The target was a bacterial XRE family transcriptional regulator: MPLGETISAARKKLGYSQKELAEKLMKDEGGAISAQYLNDIEHDRRQPSSESLLRRLAEVLEIPIEVLLYQVGQLPADVRGQNASPERIQAAYQAFRRNIEG

The starting binder was a nanobody, numbered sequentially along its chain: QVQLVESGGGLVQAGGSLRLSCAASGFTSDDYWIRWYRQAPGKEREWVAAIELGNDDTYYADSVKGRFTISRDNAKNTVYLQMNSLKPEDTAVYYCNVVSIYYSDDGEDYWGQGTQVTVSA

Here is the predicted structure of the unmutated complex.
């Protein structure tokens, strides 16, 4: 499922308009994101500009952050910061593939 | 000239039922949500239910799921809130609201005047 569809469905399930949701989503520089930007995200025209915004989206929409990170093609920052050997990385991806396939 | 008129409020005993109506006029597309909100004295207005006019998808707050049903009459642009198994905590002024499904610069957010629902123990 695309990121925008996931966000839109969760927003509607909570009864928020795009304007109402955008007002809850703070930028790193301060101030809320615009409803126009949220609309672009929901239509997959833009992605959230930072992991902190993605995490705020997950929090407000009650979505596990790992789901949103997967949909944007990113690893969590704490995983990216690990100094893992090539062998451990390969093993991790093998386990990941197994779980995704079922 | 979007206009929203709520009706159907009243006094009812716990366990009873009421049906609220929202007559909506003055807009020319199906790109809107019709939402019900409620506000009890001294509390913030809270969302209750929504229906998308274009596809009839419905959404409910957890506090009313299984008890309330939102529906509409396509021929008359009227949205209904059927409220069953009413509880004293459902006592509030119920508001009908119209908002655009997607952002637009000229997007409009309209509210009715409200209808009182009182549920006695």
């Amino acid at each position: 499922m695309p990121l925008g569809e996931t966000i839109s469905a969760a927003r509607k399930k909570l009864g928020y308009s795009q304007k109402e949701l955008a007002e809850k989503l703070m930028k790193d520089e301060g101030g809320a994101i615009s409803a126009q930007y949220l609309n672009d995200i929901e239509h997959d025209r833009r992605q959230p500009s930072s992991e902190s915004l993605l995490r705020r989206l997950a929090e407000v929409l009650e979505i596990p952050i790992e789901v949103l990170l997967y949909q944007v093609g990113q690893l969590p920052a704490d995983v990216r910061g690990q100094n893992a050997s090539p062998e451990r990385i390969q093993a991790a991806y093998q386990a990941f593939r197994r779980n995704i396939e079922g | 000239q979007v206009q929203l008129v709520e009706s159907g409020g009243g006094l009812v005993q716990a366990g009873g039922s009421l049906r609220l109506s929202c007559a909506a006029s003055g807009f020319t597309s199906d790109d809107y949500w019709i939402r019900w909100y409620r506000q009890a004295p001294g509390k913030e207005r809270e969302w209750v239910a929504a229906i998308e006019l274009g596809n009839d998808d419905t959404y409910y707050a957890d506090s009313v799921k299984g008890r309330f049903t939102i529906s509409r009459d396509n021929a008359k642009n009227t949205v209904y809130l059927q409220m069953n198994s009413l509880k004293p905590e459902d006592t509030a002024v119920y508001y009908c609201n119209v908002v655009s499904i997607y952002y637009s610069d000229d997007g409009e957010d309209y509210w009715g005047q409200g209808t009182q629902v009182t549920v006695s123990a």

All structures here are models, and every effect on binding comes from a calculation rather than an experiment.

We began with Y59I in the binder's CDR2, where the tyrosine lay against K12 and K13 of a target helix. It came out far behind in the prediction, so the starting design remained the reference, our best so far. No reliable pose emerged, perhaps because isoleucine lacks a flat ring to rest on the lysines' carbon chains.

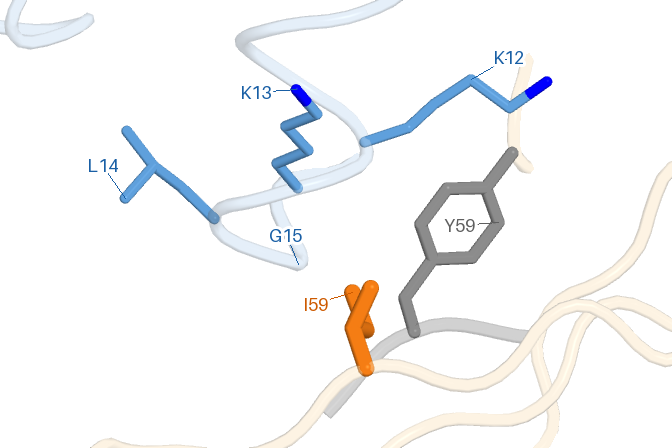
Y59I near target K12, K13, L14 and G15, with the old side chain gray, the new one orange and the target blue. Dashes in these pictures mark polar contacts in a single prediction; the text follows the consensus of the predictions, so the two can differ.

Next came I101W in CDR3, where isoleucine only brushed the target's R11, K12 and Q18. This was predicted to diminish binding, and was dropped. Tryptophan grazed Q18 alone, so its bulk seemingly found no useful place.

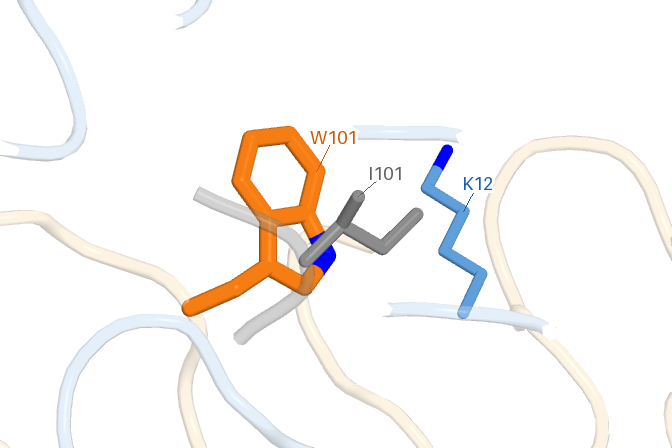
I101W with target K12.

The third step combined Y59N, V99G and Y102D, replacing residues that touched the target's K12 and K13, S17, and H43, respectively. The set was predicted to be very damaging and was discarded. The model found no convincing complex, and with three side chains shrunk at once, none could be singled out.

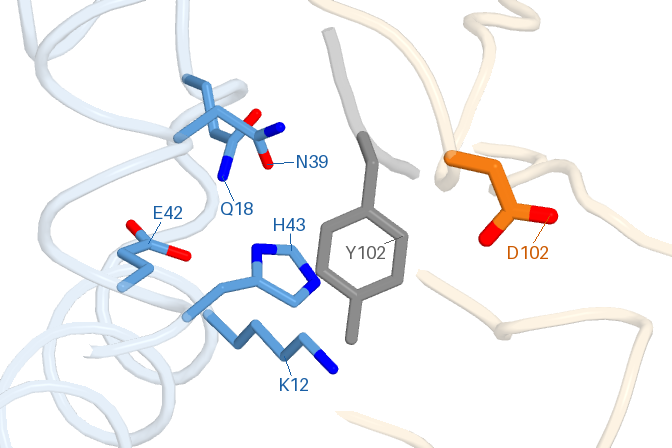
Y102D, overlaid on the reference pose, near target K12, Q18, N39, E42 and H43.

Then came R35G, I101L and Y102W. R35, in CDR1, formed a salt bridge with the target's E20 and a hydrogen bond to its G15 backbone; I101 made glancing contacts, and Y102 met H43. The variant fell far behind in the prediction and was set aside. Its placement was uncertain. Glycine can make neither of arginine's side-chain bonds, a plausible cause that this step did not isolate.

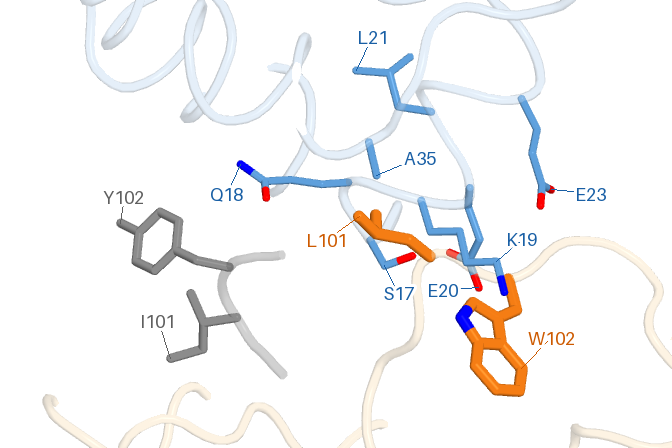
I101L and Y102W, overlaid on the reference pose, near target S17 through L21, E23 and A35.

Y59Q revisited the tyrosine on the target's K12 and K13. It was predicted to diminish binding sharply, and the reference stood. With no dependable pose, a flexible polar chain seemed no better a stand-in for the ring than isoleucine.

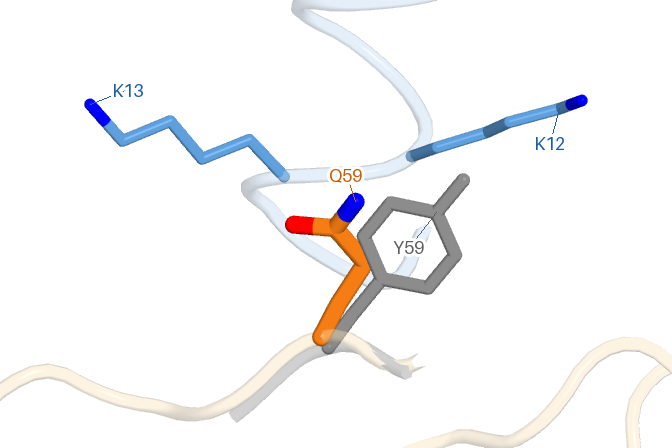
Y59Q with target K12 and K13.

V99Y, Y102N and Y103L all fell in CDR3. V99 touched the target's S17 and Y102 its H43, while Y103 lay along the helix bearing A35, Q36 and N39 and hydrogen-bonded to Q18 through its backbone. The prediction put this trio far behind, and we left it. No pose was trustworthy; either crowding at 99 or losing two rings could have contributed.

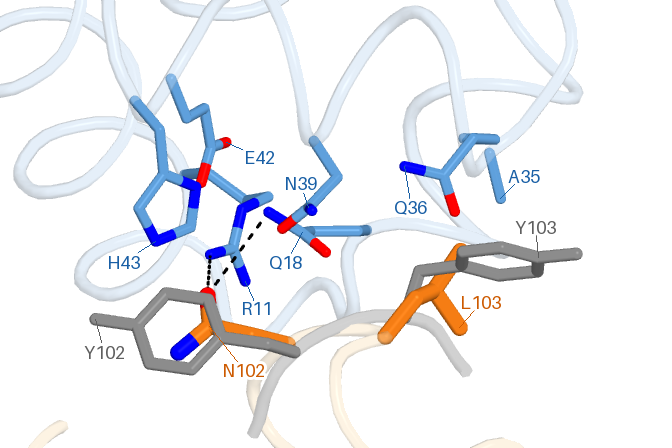
Y103L and Y102N near target R11, Q18, A35, Q36, N39, E42 and H43.

Y103D changed only the tyrosine that spanned the target's Q18, A35, Q36 and N39. It was predicted to be damaging and was not kept. Aspartate touched Q18 and A35, but the hydrogen bond and the other contacts vanished, suggesting that it was too short to cover the helix.

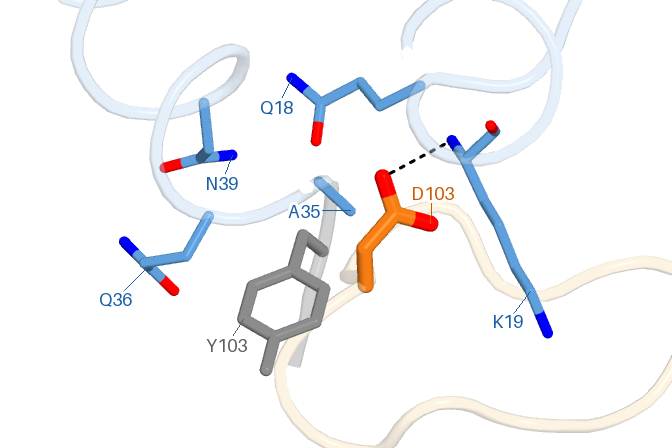
Y103D with target Q18, K19, A35, Q36 and N39.

In CDR2, E52M replaced a glutamate that lay against the target's K12 and formed a salt bridge with it. A large loss of binding was predicted, so glutamate stayed. The complex could not be placed reliably. Methionine offers similar length without charge, which pointed to the salt bridge as what mattered.

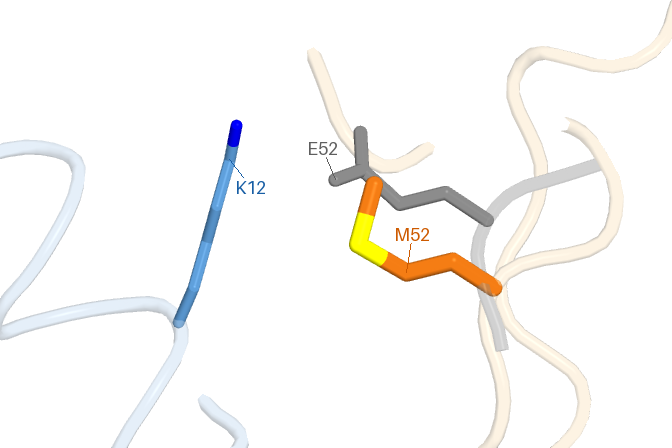
E52M with target K12.

Y102R exchanged the tyrosine resting on the target's H43. It was predicted to be tolerated, with no real gain, and the reference was unchanged. Arginine found no lasting contact, and the binder's Y103 lost its hydrogen bond to Q18. Apparently neither interaction was indispensable here.

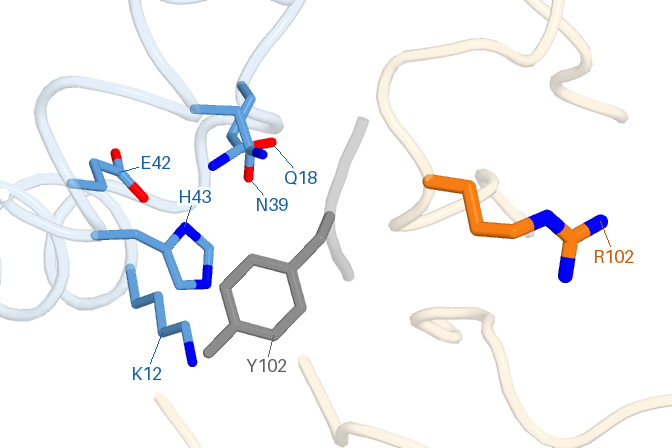
Y102R with target K12, Q18, N39, E42 and H43.

E52Q, I101L and Y103F altered the salt-bridge partner of the target's K12, the lightly touching isoleucine, and the ring on A35, Q36 and N39. Together they were predicted to diminish binding greatly, and were dropped. No credible pose remained. Losing the charge at 52 would fit the methionine result, though the other substitutions may have contributed.

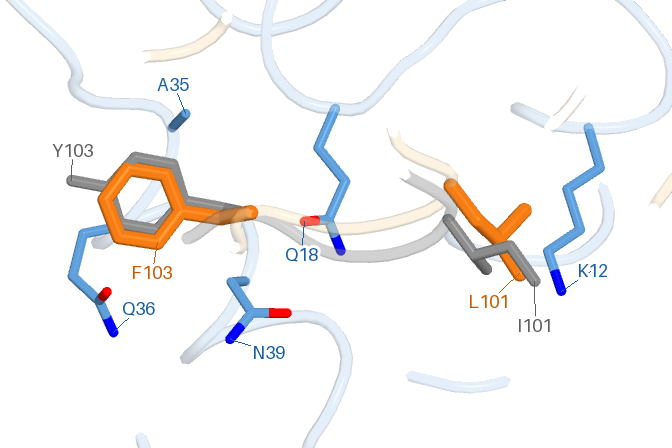
Y103F and I101L with target K12, Q18, A35, Q36 and N39.

Y59L put leucine where tyrosine covered the target's K12 and K13. This came out far behind in the prediction and was rejected. Again the model settled on no pose, so hydrophobicity alone seemed insufficient at this position.

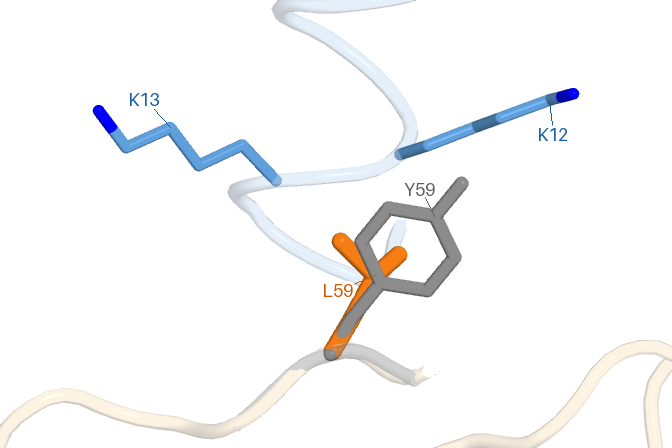
Y59L, overlaid on the reference pose, with target K12 and K13.

R35Y changed just the arginine bonded to the target's G15 backbone and E20. The substitution was predicted to be severely damaging, and arginine stayed. There was no reliable complex to inspect, but a neutral ring cannot supply the positive charge that E20 presumably favors.

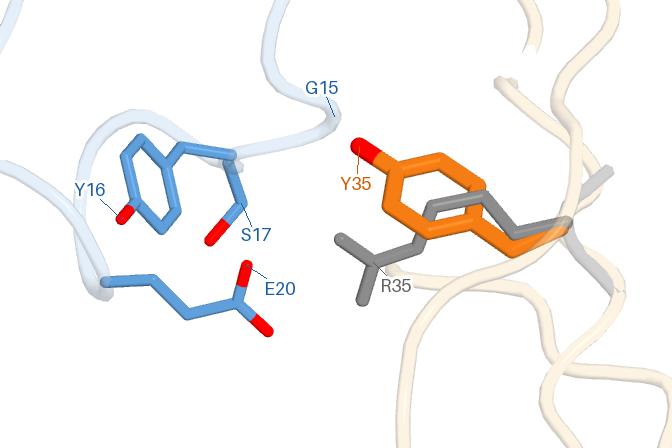
R35Y, overlaid on the reference pose, with target G15, Y16, S17 and E20.

R35Y was then joined by V99P and Y103H, adding changes at the contacts with the target's S17 and its A35 helix. The combination landed far behind in the prediction and went no further. It too lacked a credible pose; R35Y alone had done as much, so this said little about its companions.

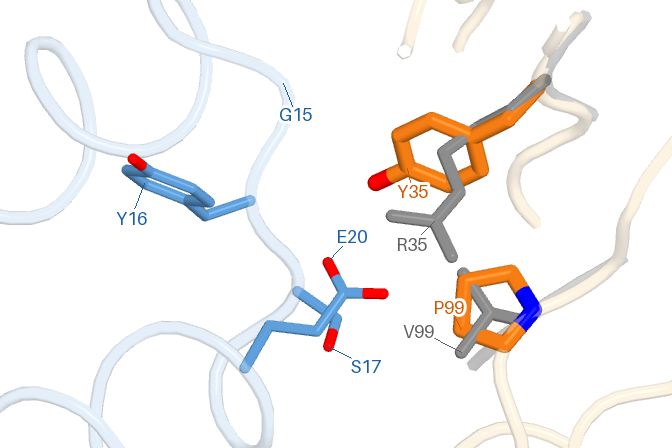
R35Y and V99P, overlaid on the reference pose, with target G15, Y16, S17 and E20.

W33L, Y59T and Y103L removed three aromatic side chains. W33, in CDR1, lay on the target's K12, G15 and Y16, Y59 on K12 and K13, and Y103 on the A35 helix. Binding was predicted to diminish steeply, and the reference held. The nanobody adopted a different pose: L33 met the target's Y37 and R46, T59 touched R46 and hydrogen-bonded to the R45 backbone, and L103 paired backbones with A32. These contacts apparently could not replace the original ones.

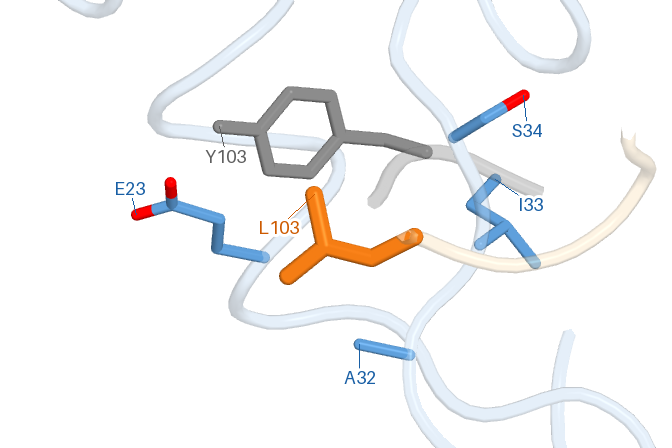
Y103L near target E23, A32, I33 and S34, with the old binder overlaid on the new pose.

Y103N returned to the tyrosine contacting the target's Q18, A35, Q36 and N39. It came out behind in the prediction and was not retained. Asparagine merely skimmed Q18 and Q36. Since both it and aspartate lost ground, the likelier problem was lost surface rather than charge.

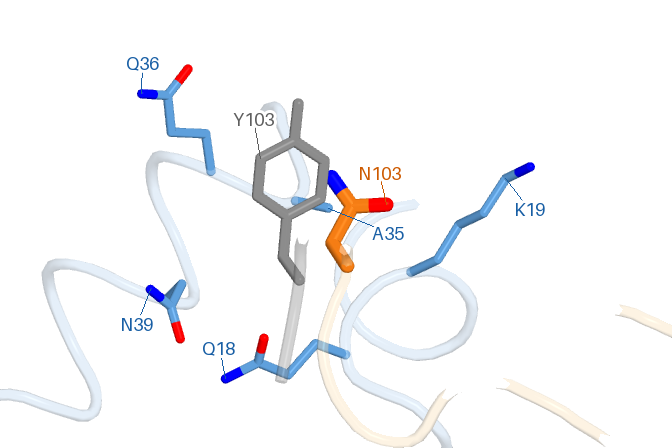
Y103N with target Q18, K19, A35, Q36 and N39.

S100P changed a CDR3 serine with no persistent target contact. It was predicted to boost binding and became the new reference. Proline made no lasting contact either, so its own contacts did not explain the gain. Its ring restricts the backbone and may have steadied the loop in a suitable shape.

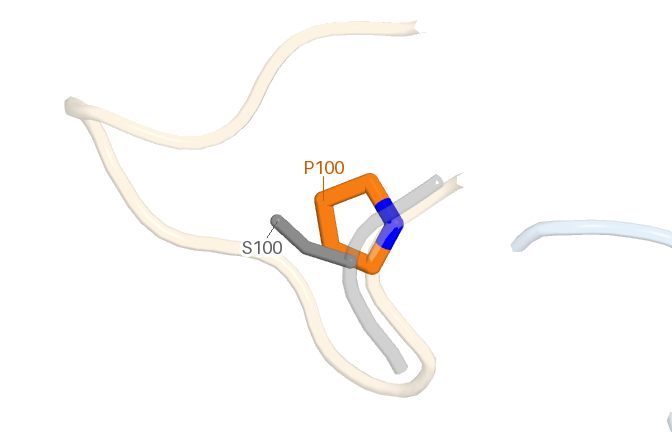
S100P, with no target residue near enough to show.

On that background came W33M, I34L and I101L. W33 lay on the target's K12, G15 and Y16, I34 had no regular contact, and I101 now hydrogen-bonded to R11 through its backbone. The set was predicted to be advantageous, and all three substitutions joined the reference. M33 only brushed G15 and Y16, L34 stayed out of contact, and L101 kept the bond while also resting on K12. Leucine may have taken over the tryptophan's role against that lysine, but no substitution could be credited alone.

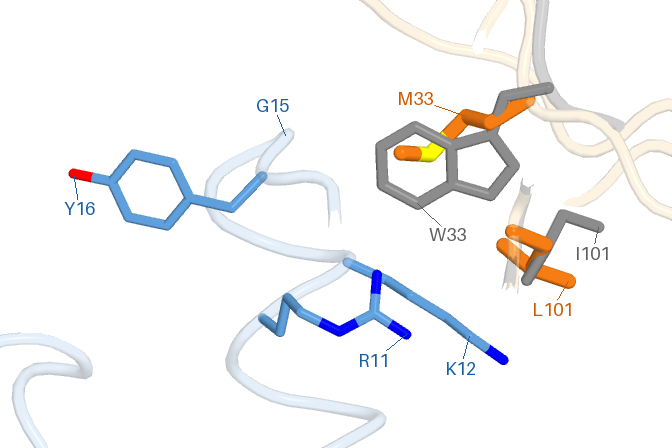
I101L and W33M with target R11, K12, G15 and Y16.

V99T, S104T and E108K followed in CDR3, where only V99 had a steady contact, with the target's S17. They were predicted to be tolerated but brought no advantage, so the reference stayed. Threonine, shaped much like valine, kept that contact, while T104 and K108 made none. The binder's D109 came near the target's E20, a pairing of like charges, without an evident net cost.

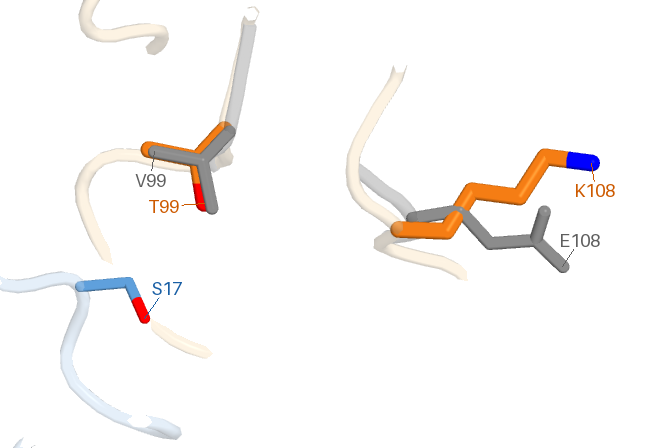
V99T and E108K with target S17.

S104T was also tried alone, at a serine that did not regularly touch the target. It came out level in the prediction and was not adopted. Threonine likewise stayed clear, probably leaving its extra methyl group nothing to do.

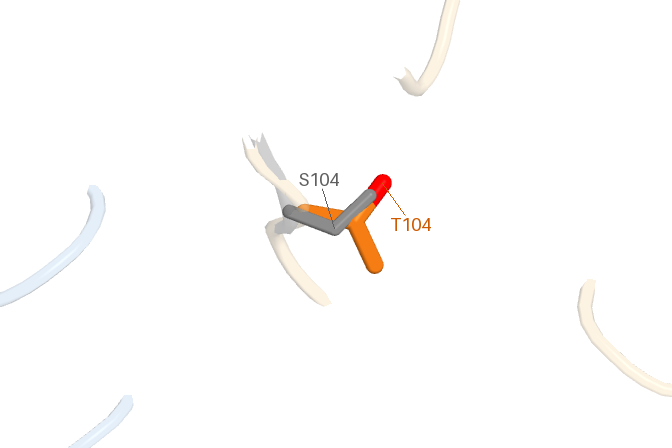
S104T, with no target residue near enough to show.

The best design overall carried W33M, I34L, S100P and I101L. It finished far ahead of the start in the prediction, although its modelled interface was only moderately certain.

Its sequence was: QVQLVESGGGLVQAGGSLRLSCAASGFTSDDYMLRWYRQAPGKEREWVAAIELGNDDTYYADSVKGRFTISRDNAKNTVYLQMNSLKPEDTAVYYCNVVPLYYSDDGEDYWGQGTQVTVSA

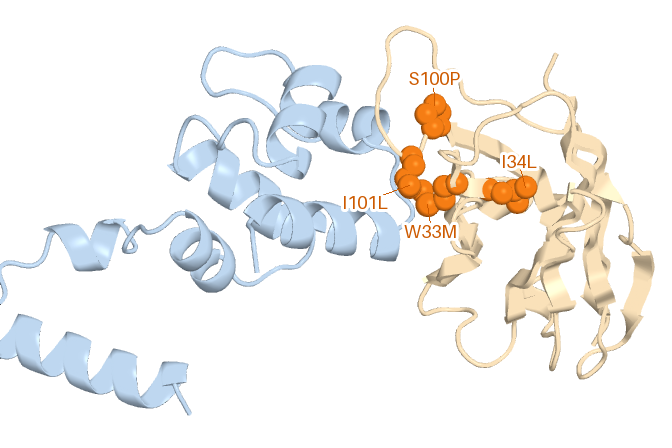
The final complex, with the target pale blue, the binder pale orange and the changed side chains as orange spheres.

So what did this target want? The predictions favored complementary charges around its K12 to E20 stretch: binder E52 facing K12, and R35 reaching E20 and the G15 backbone. They favored tyrosine at 59 across K12 and K13, and at 103 against A35 and Q36. Framework W47, never varied, covered the target's L14 and G15.

In CDR3, the predictions favored proline at 100 and accepted valine or threonine at 99. Leucine at 101 suited the design when accompanied by M33 and L34. Position 102 tolerated arginine, though the retained tyrosine ultimately hydrogen-bonded to the target's K12 and touched Q18 and H43. The changes to avoid, on these predictions, were neutral replacements at 35 or 52, loss of the ring at 59, short polar side chains at 103, and tryptophan at 101.